# Mutations in a nanobody against quinol monooxygenase YgiN

The target was quinol monooxygenase YgiN from Actinomycetes: MPYGYIGSMKVKPGHRDDVLNILLNSAEGLRKVGCDPYVVCVSNADDVTILVSEVWQSKEKHDASLQLPETKAAISNAMPMLTGEFTRQEVTVDGRPPRLSPATTGSTARRA

The starting nanobody, numbered sequentially along its chain, was: QVQLQESGGGLVQPGGSLRLSCAASGFTSNTVIMSWVRQAPGEGREWVSSILWDLGFTWYADSVKGRFTIARDNVKNTLYLLMDSLKSDDTAVYYCAKTDNDDGNGATLYWGQGTQVTVSS

Folding the sequences together gives this model.
């Protein structure tokens, strides 16, 4: 069952790009261990809020990723630049439209 | 209402050890993370360590890695910081912080009153 995670964090003033770089540098590693999509957004309402949306193949894969050395390092490097205002929400993934491509799927007949 | 009370601070010689405690009351199941943050005289607050409350995963500032250990006791609703190999640079007021999800609209951050740690040279 796909596992969804939506989170937010606030950075200390002037640090949003630094934290964004840390998060974006994690993207390839997360994809390899079961996170797709991995979407990092900034709020248009302020200069300090980052939002992250993640879809994982399973909750077990998400939880295991938190123990990876690269993930632990990214978190430890980011935390000094954060205010401590985090939100974290686990969600049910109700829909992800299939990609209709001959190179990507074994069937063009499926519809979500 | 969430209340946080730190204890266990004191005067210690360099190389010594201390164990800090943070007793939390009014806990809800919406706790995301708990943290230790310190403030030396005349300085801003410096993040020390955090623990993801439900899963128990931990993170540390580079300045304390290998010397400090954060831990929790879910039964007693208590956060700990085990401090070893203390240095004069560790002298600060140590605060416990608790971050909760509020009703899906943001985060609520609670602070304790702090406990003084003094490492005399």
């Amino acid at each position: 069952m796909p596992y969804g995670y939506i989170g937010s964090m606030k950075v200390k003033p002037g640090h949003r790009d630094d934290v964004l770089n840390i998060l974006l540098n994690s993207a390839e590693g997360l994809r390899k261990v079961g996170c797709d999509p991995y979407v990092v957004c900034v709020s248009n309402a302020d200069d300090v809020t980052i939002l992250v949306s993640e879809v994982w193949q399973s909750k077990e894969k998400h939880d295991a990723s938190l123990q990876l050395p690269e993930t632990k390092a990214a978190i430890s490097n980011a935390m000094p630049m954060l205010t401590g205002e985090f939100t974290r929400q686990e969600v049910t993934v109700d829909g992800r439209p299939p990609r209709l491509s001959p190179a990507t799927t074994g069937s063009t007949a499926r519809r979500a | 209402q969430v209340q946080l009370q730190e204890s266990g601070g004191g005067l210690v010689q360099p190389g010594g050890s201390l164990r800090l405690s943070c007793a939390a009351s009014g806990f809800t199941s919406n706790t995301v993370i708990m943290s230790w943050v310190r403030q030396a005289p005349g300085e801003g607050r410096e993040w020390v360590s955090s623990i993801l409350w439900d899963l128990g995963f931990t993170w540390y500032a580079d300045s304390v890695k290998g010397r400090f250990t954060i831990a929790r006791d879910n039964v007693k609703n208590t956060l700990y910081l085990l401090m070893d190999s203390l240095k004069s640079d560790d002298t600060a007021v140590y605060y416990c912080a608790k971050t909760d999800n509020d009703d899906g609209n943001g985060a609520t951050l609670y602070w304790g009153q702090g406990t003084q740690v003094t490492v005399s040279s």

All structures and effects on binding described here came from computation rather than experiment.

## Ala107Gln

Ala107, in the nanobody's CDR3, lay against Glu85 and Phe86 of the target. Replacing it with glutamine was predicted to weaken binding greatly. No reliable model of the complex emerged, perhaps because a site that held a methyl group had no room for a long polar side chain. The starting design remained the template, the best design so far.

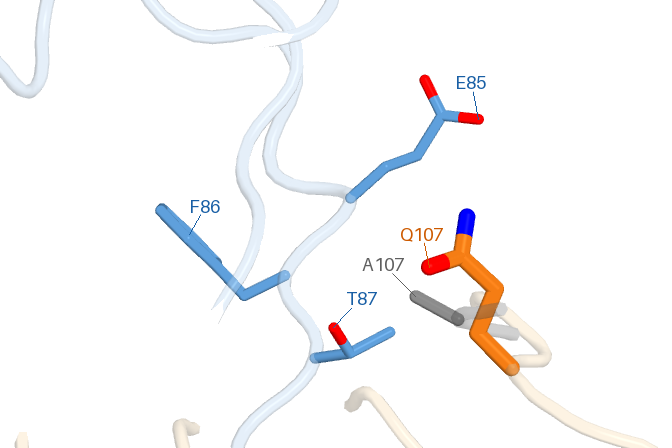
Ala107Gln laid onto the template's pose near target Glu85, Phe86 and Thr87, with the old side chain gray, the new one orange and target residues blue. These views use one predicted model apiece and draw its polar contacts as dashes; some don't hold up in repeat predictions, and the text doesn't count them.

## Thr99Trp

Tryptophan replaced CDR3 Thr99, which hydrogen-bonded to the backbone of target Gly84 and touched Phe86. Predicted affinity was far lower, and the mutant could not be placed with confidence. The indole was probably too bulky for a position so close to the target's main chain.

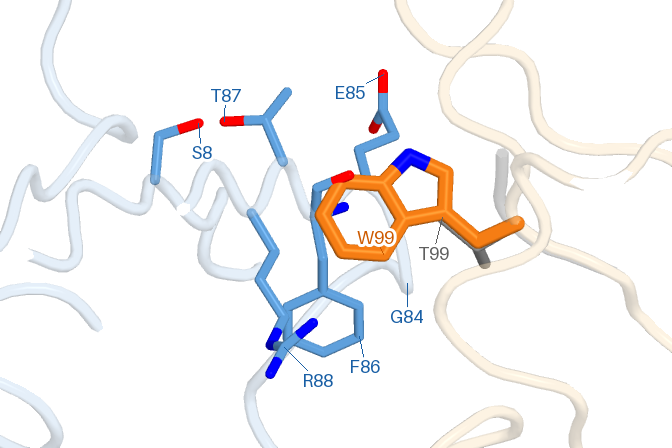
Thr99Trp overlaid on the template's pose, with target Ser8 and Gly84 through Arg88.

## Ala107Tyr

This mutant put tyrosine in place of Ala107, the CDR3 neighbor of target Glu85 and Phe86. It was expected to be a much weaker binder, and its docking was uncertain. An aromatic ring can stack against phenylalanine, but it needs space that this site seemed to lack.

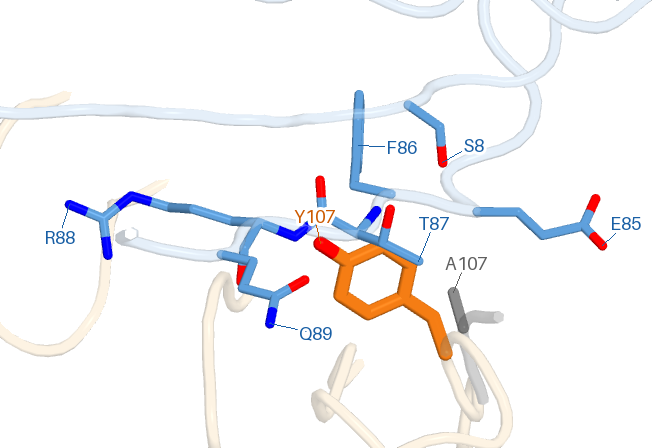
Ala107Tyr on the template's pose, beside target Ser8 and Glu85 through Gln89.

## Phe57Thr and Trp59Tyr

Two CDR2 residues facing the target's helices changed together. Phe57, which rested on target Asp63, Leu66 and Gln67, became threonine, and Trp59, which lay against Lys72 and Ile75, became tyrosine. The pair was predicted to strengthen binding and was carried forward in the template.

Thr57 touched Gln67 and hydrogen-bonded to it, while Tyr59 kept both of the tryptophan's partners. A small hydroxyl-bearing residue may have suited that partly polar surface better than a phenyl ring, though the gain could not be assigned to either mutation alone.

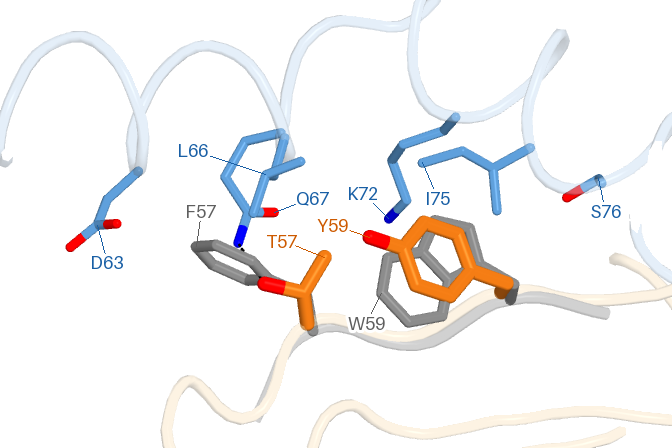
Phe57Thr and Trp59Tyr with target Asp63, Leu66, Gln67, Lys72, Ile75 and Ser76.

## Ser50Phe

Ser50 in CDR2 only grazed target Met79. With phenylalanine there, predicted affinity fell far below the template's, and no trustworthy binding mode was found. The serine's light contact apparently did not mean there was a cavity large enough for a ring.

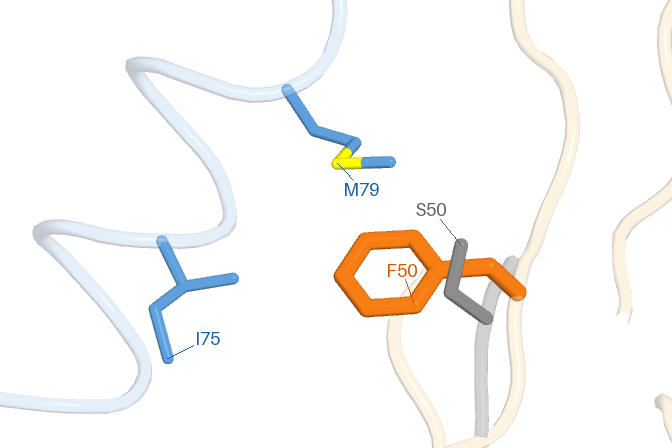
Ser50Phe near target Ile75 and Met79.

## Thr99Glu

Glutamate took the place of Thr99, which contacted the target's Gly84 backbone and Phe86. The mutation was predicted to weaken binding severely and left the complex poorly defined. Extra length was a plausible cause, possibly compounded by burying a charge, since a carboxylate cannot donate a hydrogen bond to a backbone carbonyl.

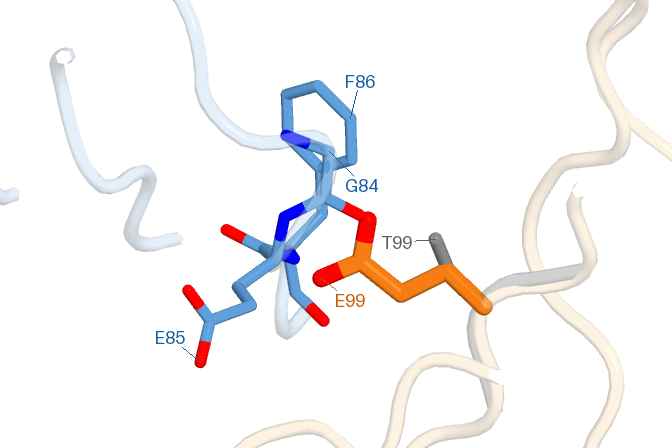
Thr99Glu superimposed on the template's pose, with target Gly84, Glu85 and Phe86.

## Asn101Glu

Asn101 in CDR3, hydrogen-bonded to the backbone of target Arg88, was changed to glutamate. Predicted affinity was about the same, and the template kept asparagine. Glu101 traded the backbone bond for a salt bridge with Arg88 but also came close to target Glu90. The lost bond and the repulsion may have offset the new ion pair.

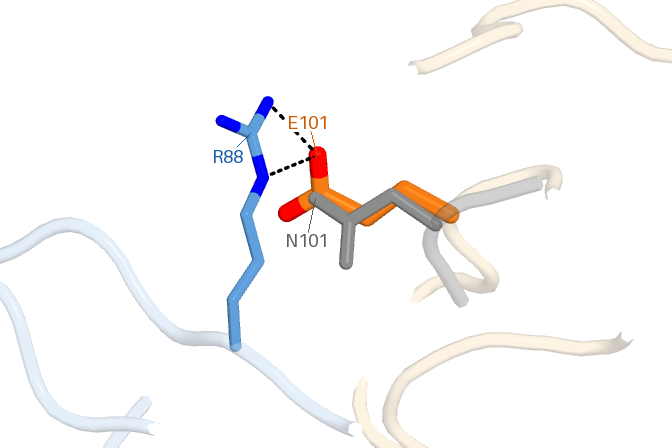
Asn101Glu and target Arg88, with the template laid onto the mutant's pose.

## Thr57Asn

Asparagine replaced Thr57, the CDR2 residue that touched and hydrogen-bonded to target Gln67. This mutant was expected to be a weaker binder. Asn57 settled against target Leu66 and lost both interactions with Gln67. That suggested that polarity alone was insufficient, and that threonine's shape and hydroxyl placement mattered.

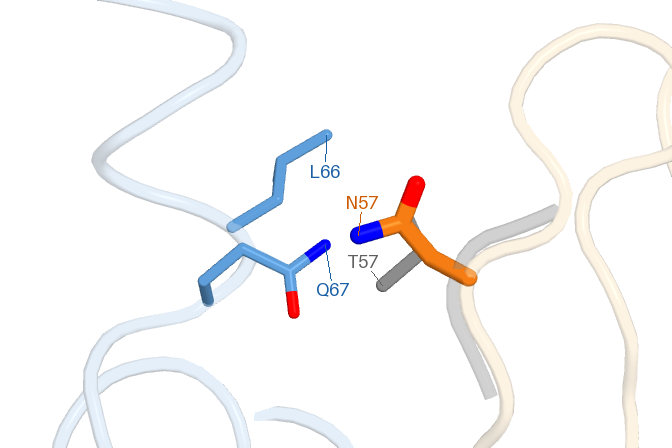
Thr57Asn beside target Leu66 and Gln67.

## Ile33Phe and Tyr59Lys

Ile33 in CDR1, in contact with target Phe86, became phenylalanine, while Tyr59, against target Lys72 and Ile75, became lysine. Together they gave a much lower predicted affinity and no dependable pose. The larger ring could have crowded Phe86, and the lysine both removed an aromatic face and brought a like charge toward Lys72. Either could have been responsible.

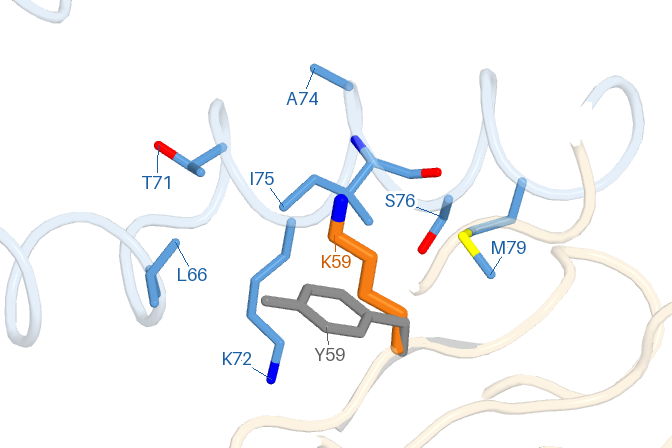
Tyr59Lys on the template's pose, among target residues including Lys72, Ile75 and Ser76.

## Leu55Ile

Leu55 in CDR2 leaned on target Asp63. Swapping it for isoleucine left predicted binding essentially unchanged, so leucine stayed. Ile55 only brushed Asp63 and Leu66, implying that close packing here contributed little.

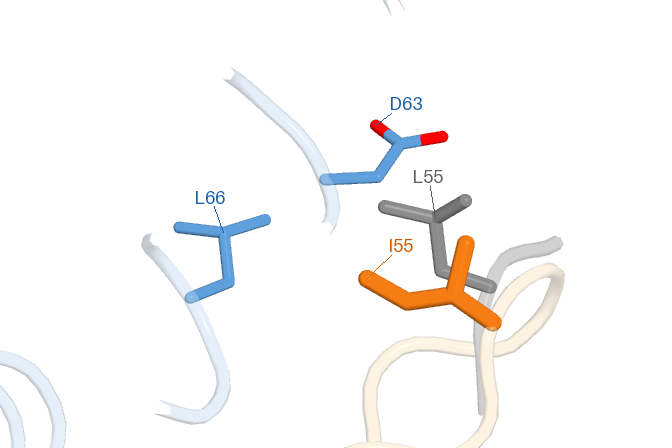
Leu55Ile with target Asp63 and Leu66.

## Tyr59Gln

Here Tyr59, lying against target Lys72 and Ile75, was mutated on its own to glutamine. Binding was predicted to be far weaker, and the nanobody had no well-defined position on the target. A flexible amide was probably a poor substitute for a flat ring covering the isoleucine and the aliphatic part of the lysine.

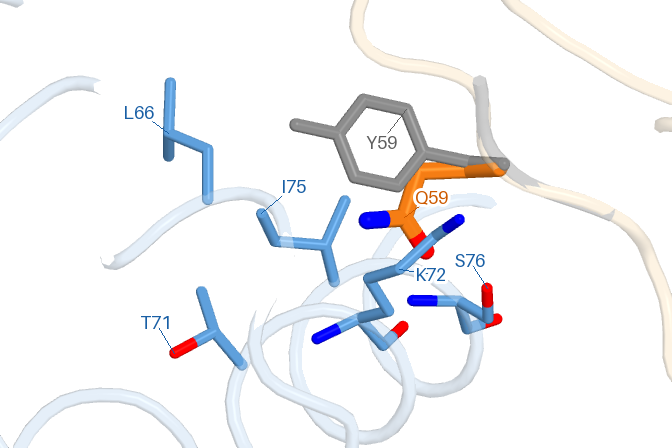
Tyr59Gln overlaid on the template's pose, with target Leu66, Thr71, Lys72, Ile75 and Ser76.

## Asn101Ser

Asn101, with its hydrogen bond to the backbone of target Arg88, was shortened to serine. The mutant was expected to be a much stronger binder and became the template. Ser101 preserved the backbone bond and added a contact with target Thr87. The shorter side chain may have let CDR3 sit closer to this strand while still satisfying its backbone.

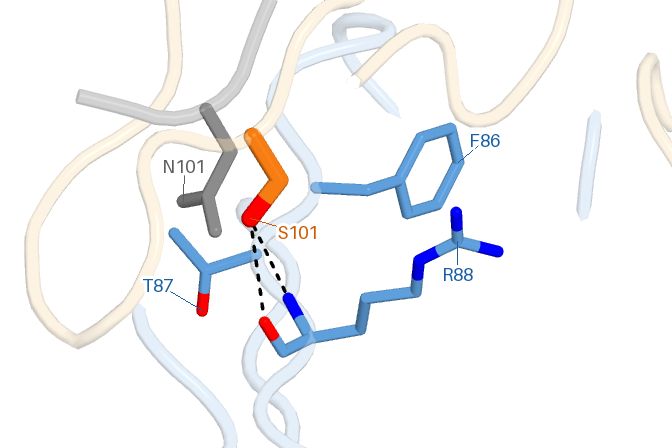
Asn101Ser alongside target Phe86, Thr87 and Arg88.

## Ala107Leu

In the new template, Ala107 rested on target Phe86. Leucine at this position was predicted to weaken binding sharply, and no convincing complex was obtained. Polar, aromatic and aliphatic replacements had now fared alike, which pointed to size as the constraint.

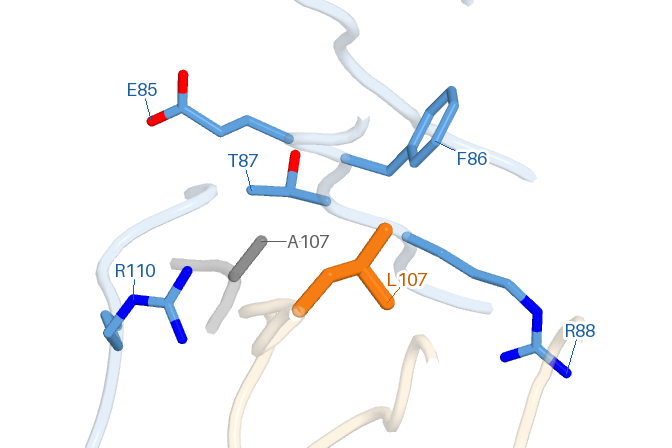
Ala107Leu with target Glu85 through Arg88 and Arg110.

## Asp54Thr and Gly106Ile

Threonine replaced CDR2 Asp54, which formed a salt bridge with target Arg88, and isoleucine replaced CDR3 Gly106, which just reached target Thr87. Predicted affinity dropped steeply, with a pose too uncertain to interpret. Losing the charge pair may have been costly, but so might adding a branched side chain where the loop had glycine. This mutant could not separate the two.

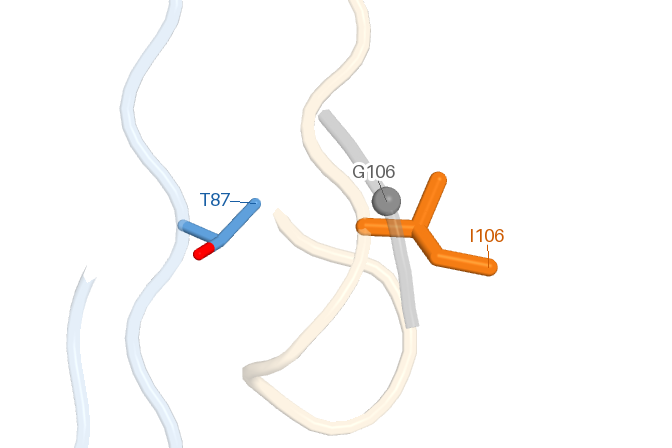
Gly106Ile laid onto the template's pose next to target Thr87.

## Leu52Trp and Tyr59Gln

In CDR2, Leu52, in glancing contact with target Leu66, became tryptophan, and Tyr59, against target Lys72 and Ile75, became glutamine. The double mutant was expected to be a far weaker binder and could not be docked reliably. Tyr59Gln alone had already caused a large predicted loss, so little could be concluded about the tryptophan.

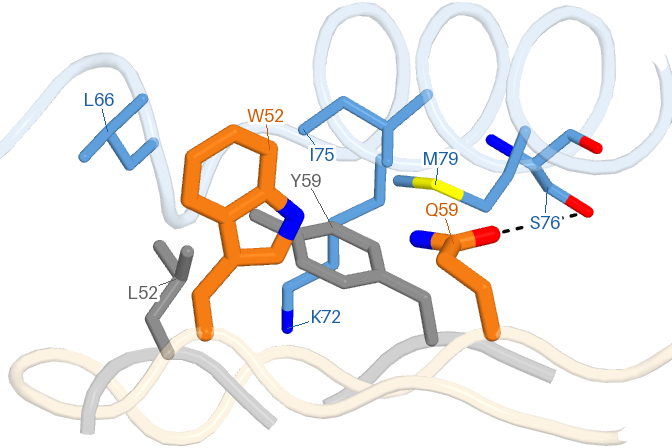
Leu52Trp and Tyr59Gln with target Leu66, Lys72, Ile75, Ser76 and Met79.

## Ser101Val

Valine was substituted for Ser101, which touched target Thr87 and hydrogen-bonded to the Arg88 backbone. Predicted affinity was much lower, and the binding mode was unresolved. Serine, asparagine and glutamate had each made a polar interaction with Arg88. Valine's side chain could make none, and its branching may also have crowded the strand.

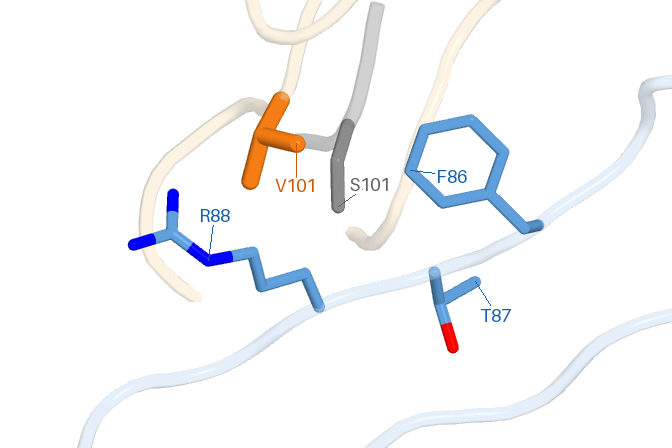
Ser101Val near target Phe86, Thr87 and Arg88.

## Thr99Ser

Changing Thr99 to serine removed a methyl group from the CDR3 residue that bonded to the target's Gly84 backbone and touched Phe86. This was predicted to strengthen binding, and the mutation joined the template. Ser99 kept the hydrogen bond but no longer packed against Phe86. The contacts alone did not explain the gain, although relief of crowding would fit the losses predicted for larger residues.

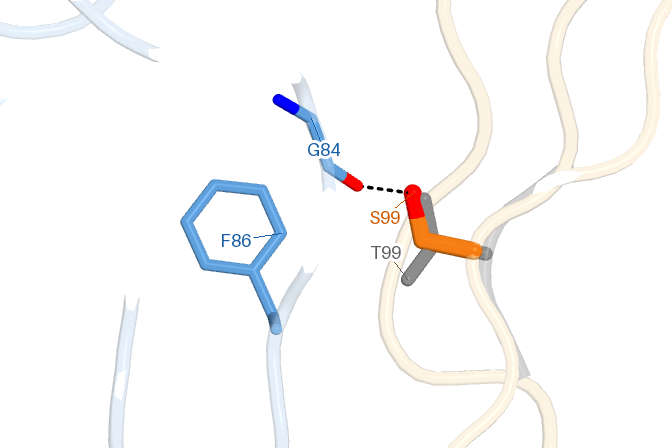
Thr99Ser with target Gly84 and Phe86.

## Tyr59Trp and Gly104Ser

Tyr59, against target Lys72 and Ile75, returned to tryptophan, while CDR3 Gly104, which skimmed target Thr87, Arg88 and Gln89, became serine. Predicted affinity hardly moved, and neither mutation was kept.

Trp59 had the same partners as tyrosine, and Ser104 made no consistent contact. Elsewhere, the nanobody's Thr57 lost its hydrogen bond to Gln67 and its packing against Gln67 and Lys72, meeting target Leu66 instead. Its Thr58 backbone gained a hydrogen bond to target Lys72, and its Ser99 gained one to the backbone of target Phe86. These exchanges may have balanced out, and either ring seemed acceptable at position 59.

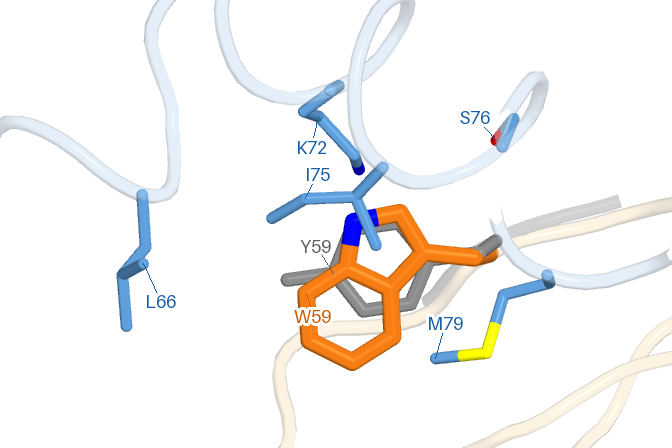
Tyr59Trp among target Leu66, Lys72, Ile75, Ser76 and Met79.

## Ser99Tyr

Tyrosine replaced Ser99, the CDR3 hydrogen-bond partner of the target's Gly84 backbone. The result was expected to be a much weaker binder, with no credible pose. Tyrosine retained a hydroxyl but carried it at the far end of a ring that probably did not fit.

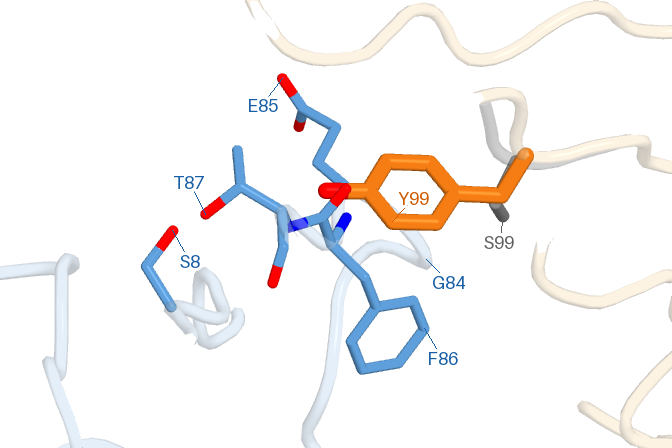
Ser99Tyr on the template's pose, with target Ser8 and Gly84 through Thr87.

## Phe57Thr, Trp59Tyr, Thr99Ser and Asn101Ser together

The best design carried these four mutations. It had a confidently modelled interface and was expected to be a much stronger binder than the starting nanobody.

Its sequence was: QVQLQESGGGLVQPGGSLRLSCAASGFTSNTVIMSWVRQAPGEGREWVSSILWDLGTTYYADSVKGRFTIARDNVKNTLYLLMDSLKSDDTAVYYCAKSDSDDGNGATLYWGQGTQVTVSS

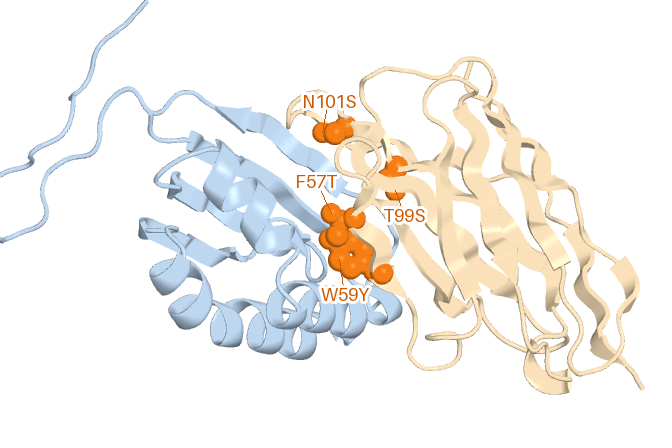
The whole final complex, with the target pale blue, the nanobody pale orange and side chains that differ from the start as orange spheres.

## What the predictions favored against YgiN

Along the target's loop and strand from Gly84 to Arg88, the predictions favored small CDR3 side chains: serines at 99 and 101, hydrogen-bonded to the target's backbone, and alanine at 107 against Glu85 and Phe86. Around them, the nanobody's Ile33 contacted Phe86, Leu109 covered Gly84 and Glu85, and Val32 and Asp54 met Arg88 through packing and a salt bridge, respectively. None of those surrounding residues was varied alone.

On the target's helices, the preferred combination was an aromatic ring at nanobody position 59, over Lys72 and Ile75, and threonine at 57, hydrogen-bonded to Gln67. Framework Trp47 lay against target Ser76, Met79 and Pro80, while nanobody position 55 accepted either leucine or isoleucine.

The predictions argued against enlarging the nanobody at 50, 99 or 107, giving up the ring at 59, or placing asparagine at 57 or valine at 101. At 99 and 101, where the nanobody met the target's main chain, the highest predicted affinity came from a short side chain that could still form a hydrogen bond.